Scientist: The target is the major tail protein: MASRPIDARGWIFEVRDAEATTETWLPIGLLTSWNRNESENEETADTTTNDSEGYYSQDVMQRGAIIEVEGLYAQVTSGTPDPGQAYIDNEWAYRLGADSQNEIRWRHKTQSVWVIWDATVTPGEQSGGTNDKTSWGATFTRCGKPRTAPVAGGGTT

The starting minibinder is: SSYKDMSPEEFRELAADQMQIYIDTYEDTDPELAEKFRQIKAGTYNPPDFDPNDINSFLAWFARAFQ

In silico complex, binder last:
């Protein structure tokens, strides 16, 4: 129970289409659960510097966070028509090195502000046949500090 | 997978929320597709008996949620 993912109903996740010429966010649809772990990949260092007046024996050198999402995969002959799942599976997951980061944003439908992450993605494995419910998943690892932005013109649900 | 524990009612609510997201996504760029999602949400979509188009299979998948 304590580590159980959160029901995704009411939560909105989108991925930035980095190839679009205008700001374009693709909904990552069909999510059933999600979870965020803020302490994942957190690292600390023993500081021997006096930058903190000699009080701090340790600084946080890396703040890591992940979001795991899980949902339904509506597979048709050529994969999924869900725009966010398709972008992750077919575009983002193939990007490497310095090109491996992309933006995601998320919020509860009752909120007027997006949280935005630069992140890398690890897609989950998928299986299934035509018309069968199968699982889809992805893990987003935050790069750097999160940002926020107001919901433009459509903060209602 | 948590979706296997989902009741038919819970699935229908998820599908309704998802239909609204797709309507909002496509209404400017593909209004004919957005209208099909509106019909699915309203329970009035009638998928064709035969259609090799992958999008129609996707729409039929959702339409079962509203039966």
């Amino acid at each position: 129970m304590a580590s159980r993912p959160i029901d995704a109903r009411g939560w909105i996740f989108e991925v930035r289409d980095a190839e679009a010429t205008t700001e374009t966010w693709l909904p990552i649809g069909l999510l059933t659960s999600w979870n965020r772990n803020e302490s994942e990949n957190e690292e600390t260092a023993d500081t021997t510097t006096n930058d903190s007046e000699g009080y701090y024996s340790q600084d946080v050198m890396q703040r890591g966070a992940i979001i795991e999402v899980e949902g339904l995969y509506a597979q048709v002959t050529s994969g999924t028509p869900d725009p966010g799942q398709a972008y992750i599976d077919n575009e983002w997951a193939y990007r490497l090195g310095a090109d491996s980061q992309n933006e995601i944003r998320w919020r509860h439908k009752t909120q007027s502000v997006w949280v935005i992450w630069d992140a890398t993605v690890t897609p989950g494995e998928q299986s299934g046949g035509t018309n069968d419910k199968t699982s889809w998943g992805a893990t987003f690892t935050r790069c750097g500090k999160p940002r926020t932005a107001p919901v433009a013109g459509g903060g209602t649900t | 997978s948590s979706y296997k524990d989902m009741s038919p009612e819970e699935f229908r609510e998820l599908a309704a929320d998802q239909m609204q997201i797709y309507i909002d996504t496509y209404e400017d760029t593909d209004p004919e597709l957005a209208e099909k999602f509106r019909q699915i949400k309203a329970g009035t979509y009638n998928p064709p008996d035969f259609d090799p188009n992958d999008i129609n299979s996707f729409l039929a998948w959702f339409a079962r949620a509203f039966q």

Where do they meet?

Colleague: The binder's first and third helices cover a largely nonpolar patch formed by target P27, L30, L72, A74 and P81, with R9 and D82 nearby. Its N-terminal loop reaches target T32. All structures and binding outcomes here are computed, not measured. Each step makes replacements in the template, the best binder so far.

Scientist: Tell me whether the E9D variant gains or loses affinity.

Colleague: Neither; predicted affinity is about the same, so the template stays. This first-helix position makes no steady target contact with either acid, although binder D17 gains a salt bridge to target R9.

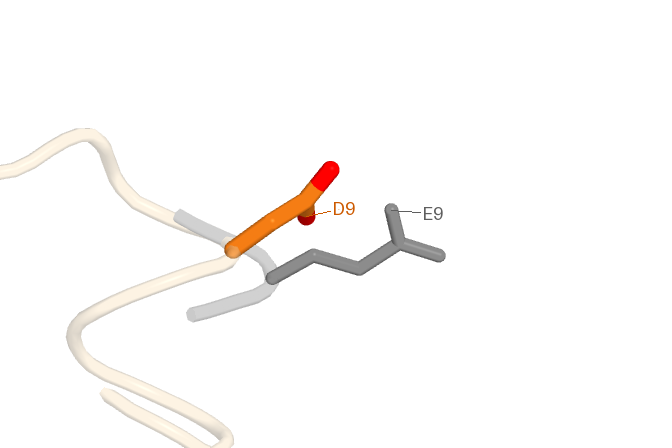
E9D, with no target residue close enough to draw; close-ups show old side chains gray, new ones orange and target residues blue. Only one of the repeated predictions is pictured each time, with dashes for its possible hydrogen bonds; a bond that most other predictions lack is treated as absent in the text.

Scientist: Do L14F, E32A and Y45K together favour binding or disfavour it?

Colleague: They strongly favour it in the model, and become the template. In the first helix, L14 touches only target L72, whereas F14 spreads across target R9, L30, L31, T32 and L72, and the pose shifts. The broader ring plausibly fills that surface better. Binder positions 32 and 45 make no steady contact, but this step cannot separate their effects.

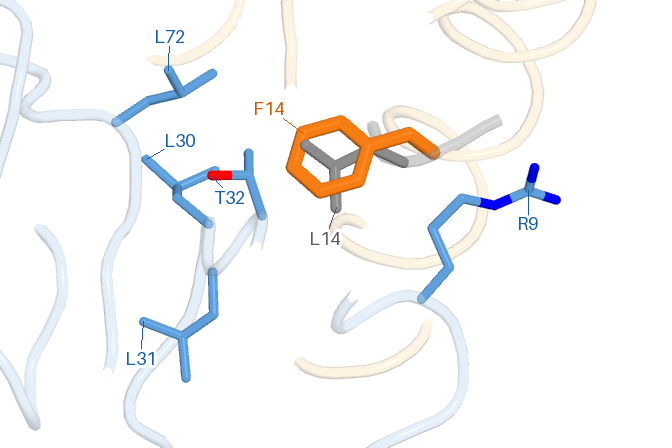
L14F with target R9, L30, L31, T32 and L72.

Scientist: Do S2D, F14L and F66G do anything to binding?

Colleague: Yes, they greatly weaken predicted binding, leaving no reliable pose. The template's S2 hydrogen-bonds to the target's T32 backbone, and its third-helix F66 rests on target P81. Removing that ring and the one at 14 probably costs too much nonpolar contact.

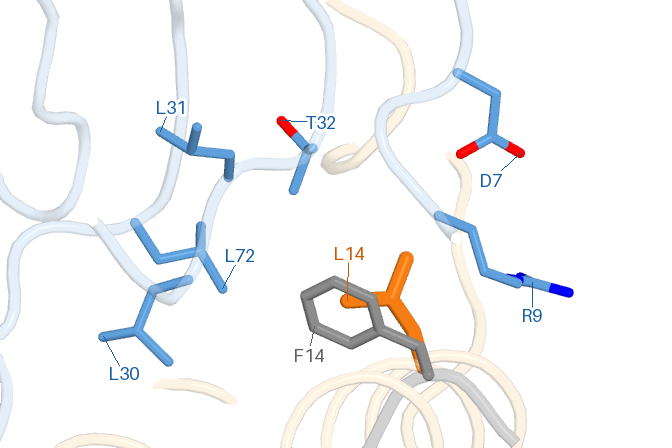
F14L with target D7, R9, L30, L31, T32 and L72.

Scientist: Does the S2T, F14M, L59M variant gain or lose affinity?

Colleague: It is predicted to lose a great deal, and cannot be placed confidently. Flexible methionines may substitute poorly for F14's flat ring and for third-helix L59, which meets target Y73, A74 and T134. Threonine at least keeps a hydroxyl at position 2.

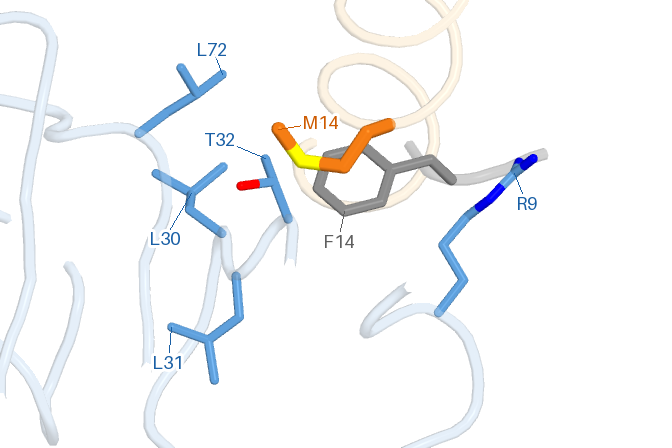
F14M with target R9, L30, L31, T32 and L72.

Scientist: Do E13W and F14Q favour binding or disfavour it?

Colleague: They heavily disfavour predicted binding, with no dependable pose. Tryptophan cannot form first-helix E13's salt bridge to target R9, and polar glutamine probably suits the leucines beneath F14 poorly.

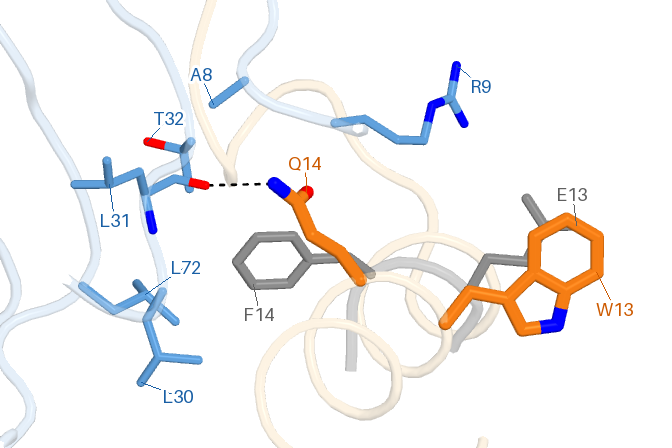
F14Q and E13W with target R9, L30, L31, T32 and L72.

Scientist: Do S2D and F66Q affect binding at all?

Colleague: Yes, they weaken it in the model. D2 gives up the hydrogen bond to target T32. Q66 still touches target P81 and hydrogen-bonds to its backbone, but binder F58 loses target L72 and binder L59 loses target T134. The new bond apparently fails to compensate.

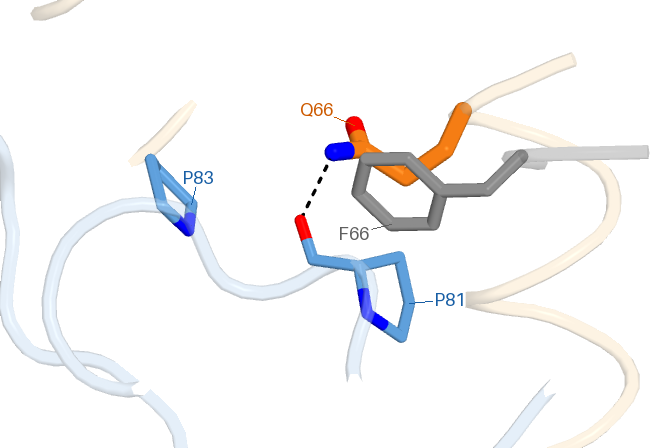
F66Q with target P81 and P83.

Scientist: Tell me whether F11L gains or loses affinity.

Colleague: Predicted affinity falls sharply, and no convincing pose remains. First-helix F11 lies against target L72. Leucine is also hydrophobic, so the ring's reach or shape seems to matter.

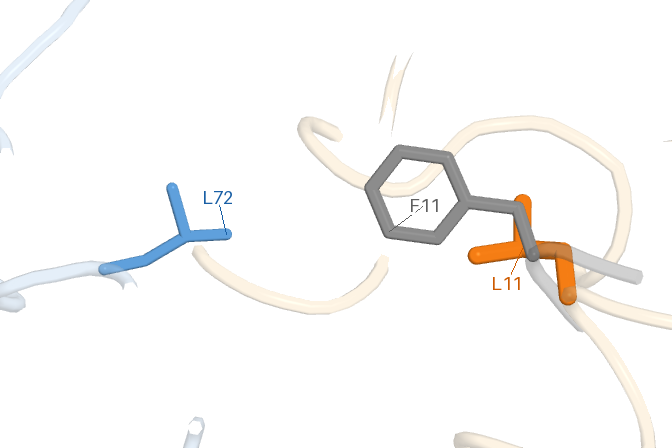
F11L with target L72.

Scientist: Do E13K, F58K and L59M favour binding or disfavour it?

Colleague: They strongly disfavour it, the model suggests, and the pose becomes uncertain. E13K puts a like charge where the bridge to target R9 was. F58K charges a third-helix position covering target L30 and L72, while neighbouring L59 also changes. Either lysine could be costly.

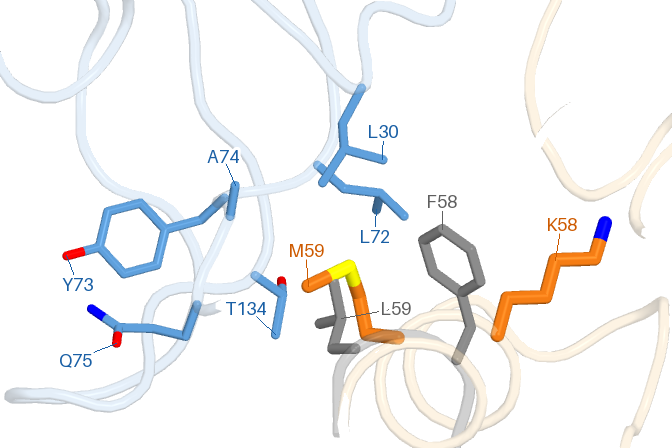
L59M and F58K with target L30, L72, Y73, A74 and T134.

Scientist: Does F14D do anything to binding?

Colleague: Yes, predicted binding is far weaker, with no trustworthy pose. Target R9 might seem to invite an acid, but F14 also covers target L30, L31 and L72. A short, charged side chain presumably leaves them poorly packed.

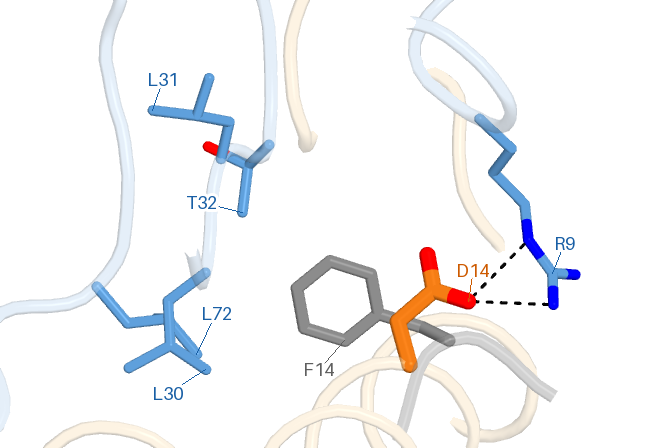
F14D with target R9, L30, L31, T32 and L72.

Scientist: Does pairing S2D with E9D gain or lose affinity?

Colleague: It gains predicted affinity and becomes the template. D2 only grazes target T32, and D9 has no steady partner. Binder Y22 picks up target P83, while binder E13 loses its bridge to target R9. These contacts don't readily explain the gain.

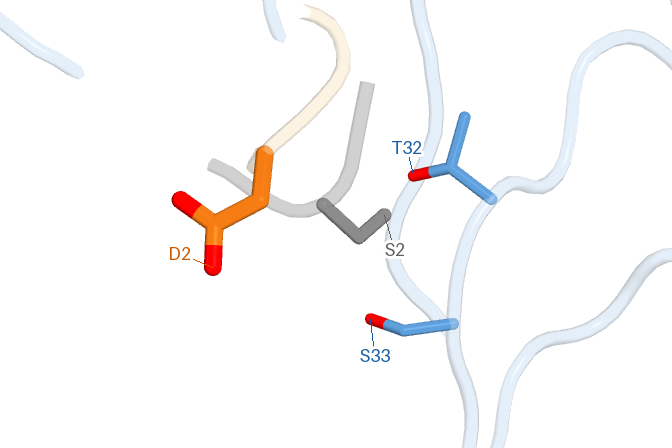
S2D with target T32 and S33.

Scientist: Does I40A favour binding or disfavour it?

Colleague: It favours predicted binding and is carried forward. Neither side chain at this second-helix position steadily touches the target, so the contacts offer no explanation. An indirect effect on helix packing is possible.

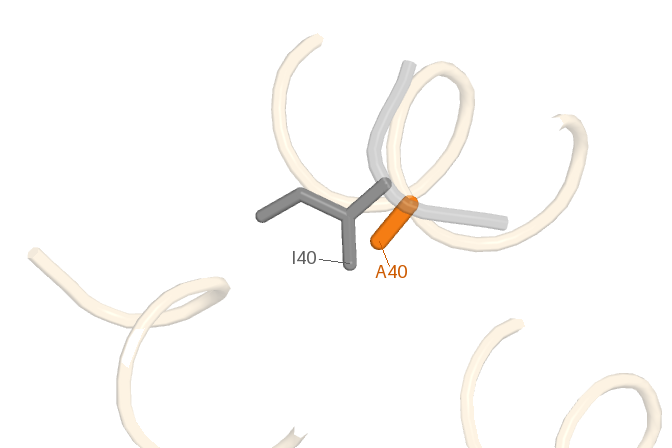
I40A, with no target residue close enough to draw.

Scientist: Do D2S, F11L and A15F affect binding?

Colleague: Yes, they are expected to weaken it. S2 merely brushes target T32, L11 loses F11's contact with target L72, and first-helix F15 finds no steady partner. Binder I21 also loses target P27. A pose survives this time, but leucine again seems a poor substitute at 11.

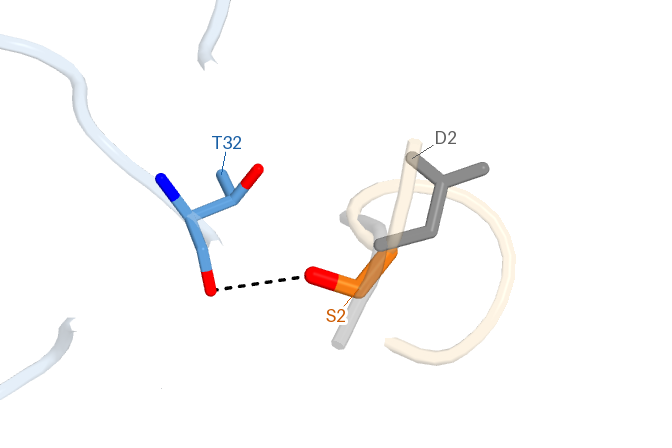
D2S with target T32.

Scientist: Tell me whether the S1Y, M6Y, T25R variant gains or loses affinity.

Colleague: It loses heavily in the prediction. Y1 adds target P5 and I6 to D7, and its backbone hydrogen bond moves from target T32 to S33. Y6 adds target T32 to R9. First-helix R25 keeps target P27 and hydrogen-bonds to the target's W25 backbone. The added contacts leave the loss unexplained.

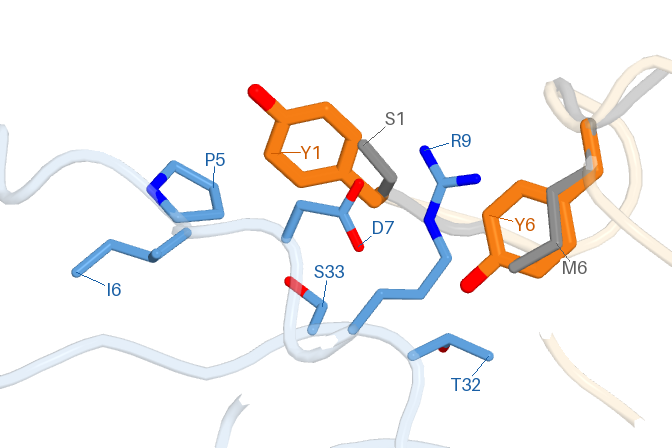
S1Y and M6Y with target P5, I6, D7, R9, T32 and S33.

Scientist: Does L59K favour binding or disfavour it?

Colleague: It disfavours modelled binding. Lysine trades leucine's packing against target Y73, A74 and T134 for a hydrogen bond to the target's K133 backbone. Nonpolar coverage seems worth more here, even though binder E13 regains its salt bridge.

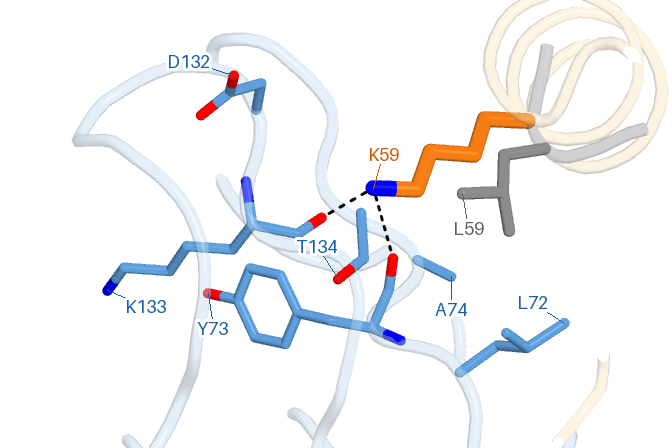
L59K with target Y73, A74, K133 and T134.

Scientist: Do F14Y, D17E and F58W do anything to binding?

Colleague: Yes, they greatly weaken it in the model. Y14 keeps the ring's contacts and adds hydrogen bonds to the target backbone at L30 and L31. The longer first-helix E17 forms a salt bridge with target K109. But W58 loses target L30 and L72, perhaps because it is too bulky, though no replacement can be blamed individually.

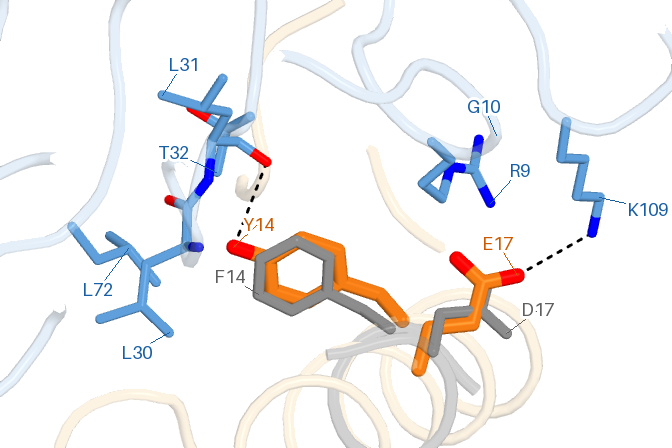
F14Y and D17E with target R9, L30, L31, T32, L72 and K109.

Scientist: Does the F11V, F58E variant gain or lose affinity?

Colleague: Predicted affinity drops steeply, without a reliable pose. Both rings normally meet target L72. Valine is probably too short, and glutamate would bring charge against the target's L30 and L72.

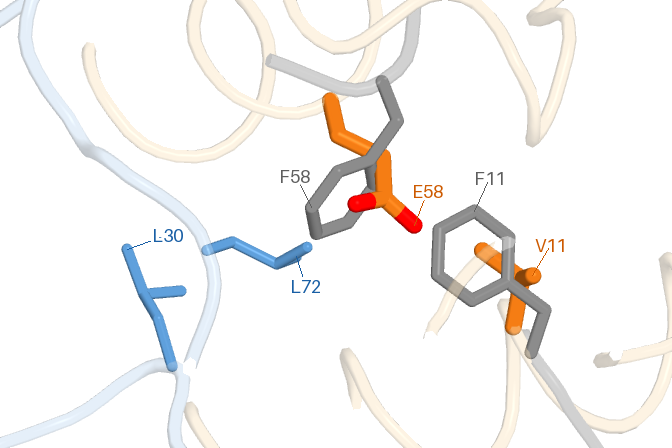
F58E and F11V with target L30 and L72.

Scientist: Do Q18I and Y22L favour binding or disfavour it?

Colleague: They strongly disfavour predicted binding, and the pose is uncertain. In the first helix, Q18 hydrogen-bonds to the target's L30 backbone, while Y22 touches target P27 and P83 and hydrogen-bonds to D82. Neither new side chain can make those bonds, which may explain the loss.

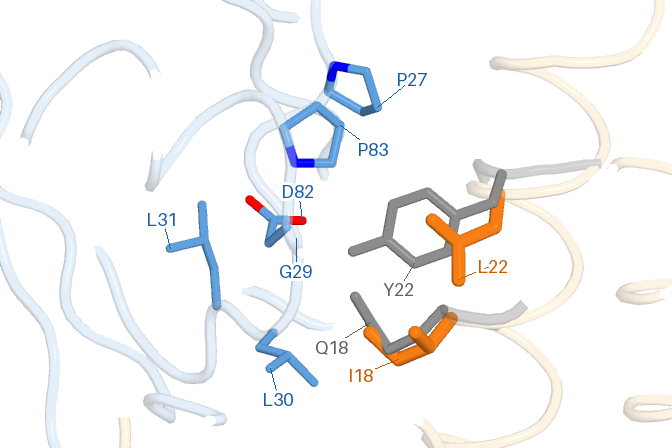
Y22L and Q18I, laid onto the earlier design's pose, with target P27, L30, D82 and P83.

Scientist: Do Y22P and A63R affect binding?

Colleague: Yes, predicted binding is much weaker. P22 loses all of the tyrosine's steady contacts, and proline may distort the helix. Third-helix R63 rests against target V76, which alanine only skims, but that apparently cannot compensate.

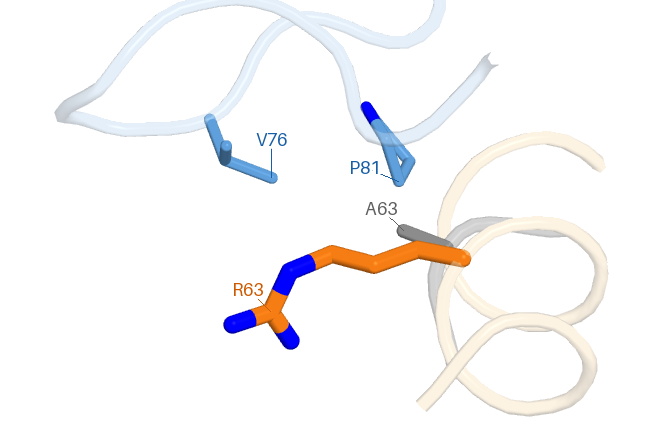
A63R with target V76 and P81.

Scientist: Which design is best overall?

Colleague: The template carrying S2D, E9D, L14F, E32A, I40A and Y45K, with a confidently modelled interface and far better predicted binding than the start: SDYKDMSPDEFREFAADQMQIYIDTYEDTDPALAEKFRQAKAGTKNPPDFDPNDINSFLAWFARAFQ

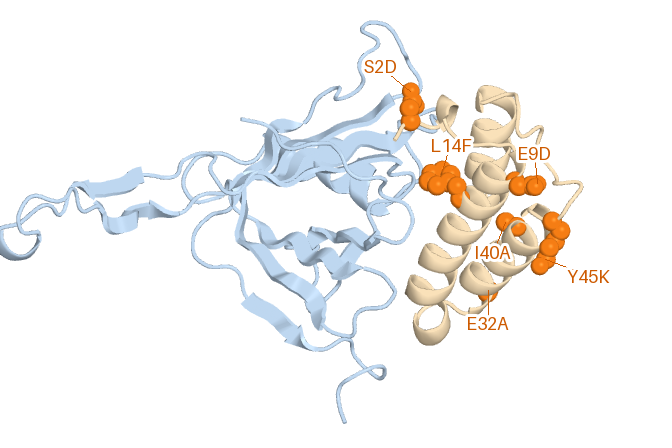
The final complex, with the target pale blue, the binder pale orange and side chains that differ from the start as orange spheres.

Scientist: What does this target want from a binder?

Colleague: The predictions favour phenylalanines at binder positions 11, 14 and 58 around target L30 and L72, with leucine at 59 against target Y73 and A74. Single replacements support positions 11, 14 and 59; the case for 58 rests on combinations. The best design also keeps F62 and F66 by target P81, Q18 bonding to the target's L30 backbone, and Y22 bonding to target D82.

They argue against shrinking those rings, putting charge on the nonpolar patch, or giving up packing for an extra hydrogen bond or salt bridge. Enlarging side chains at the edge brings no predicted benefit in the combinations tried.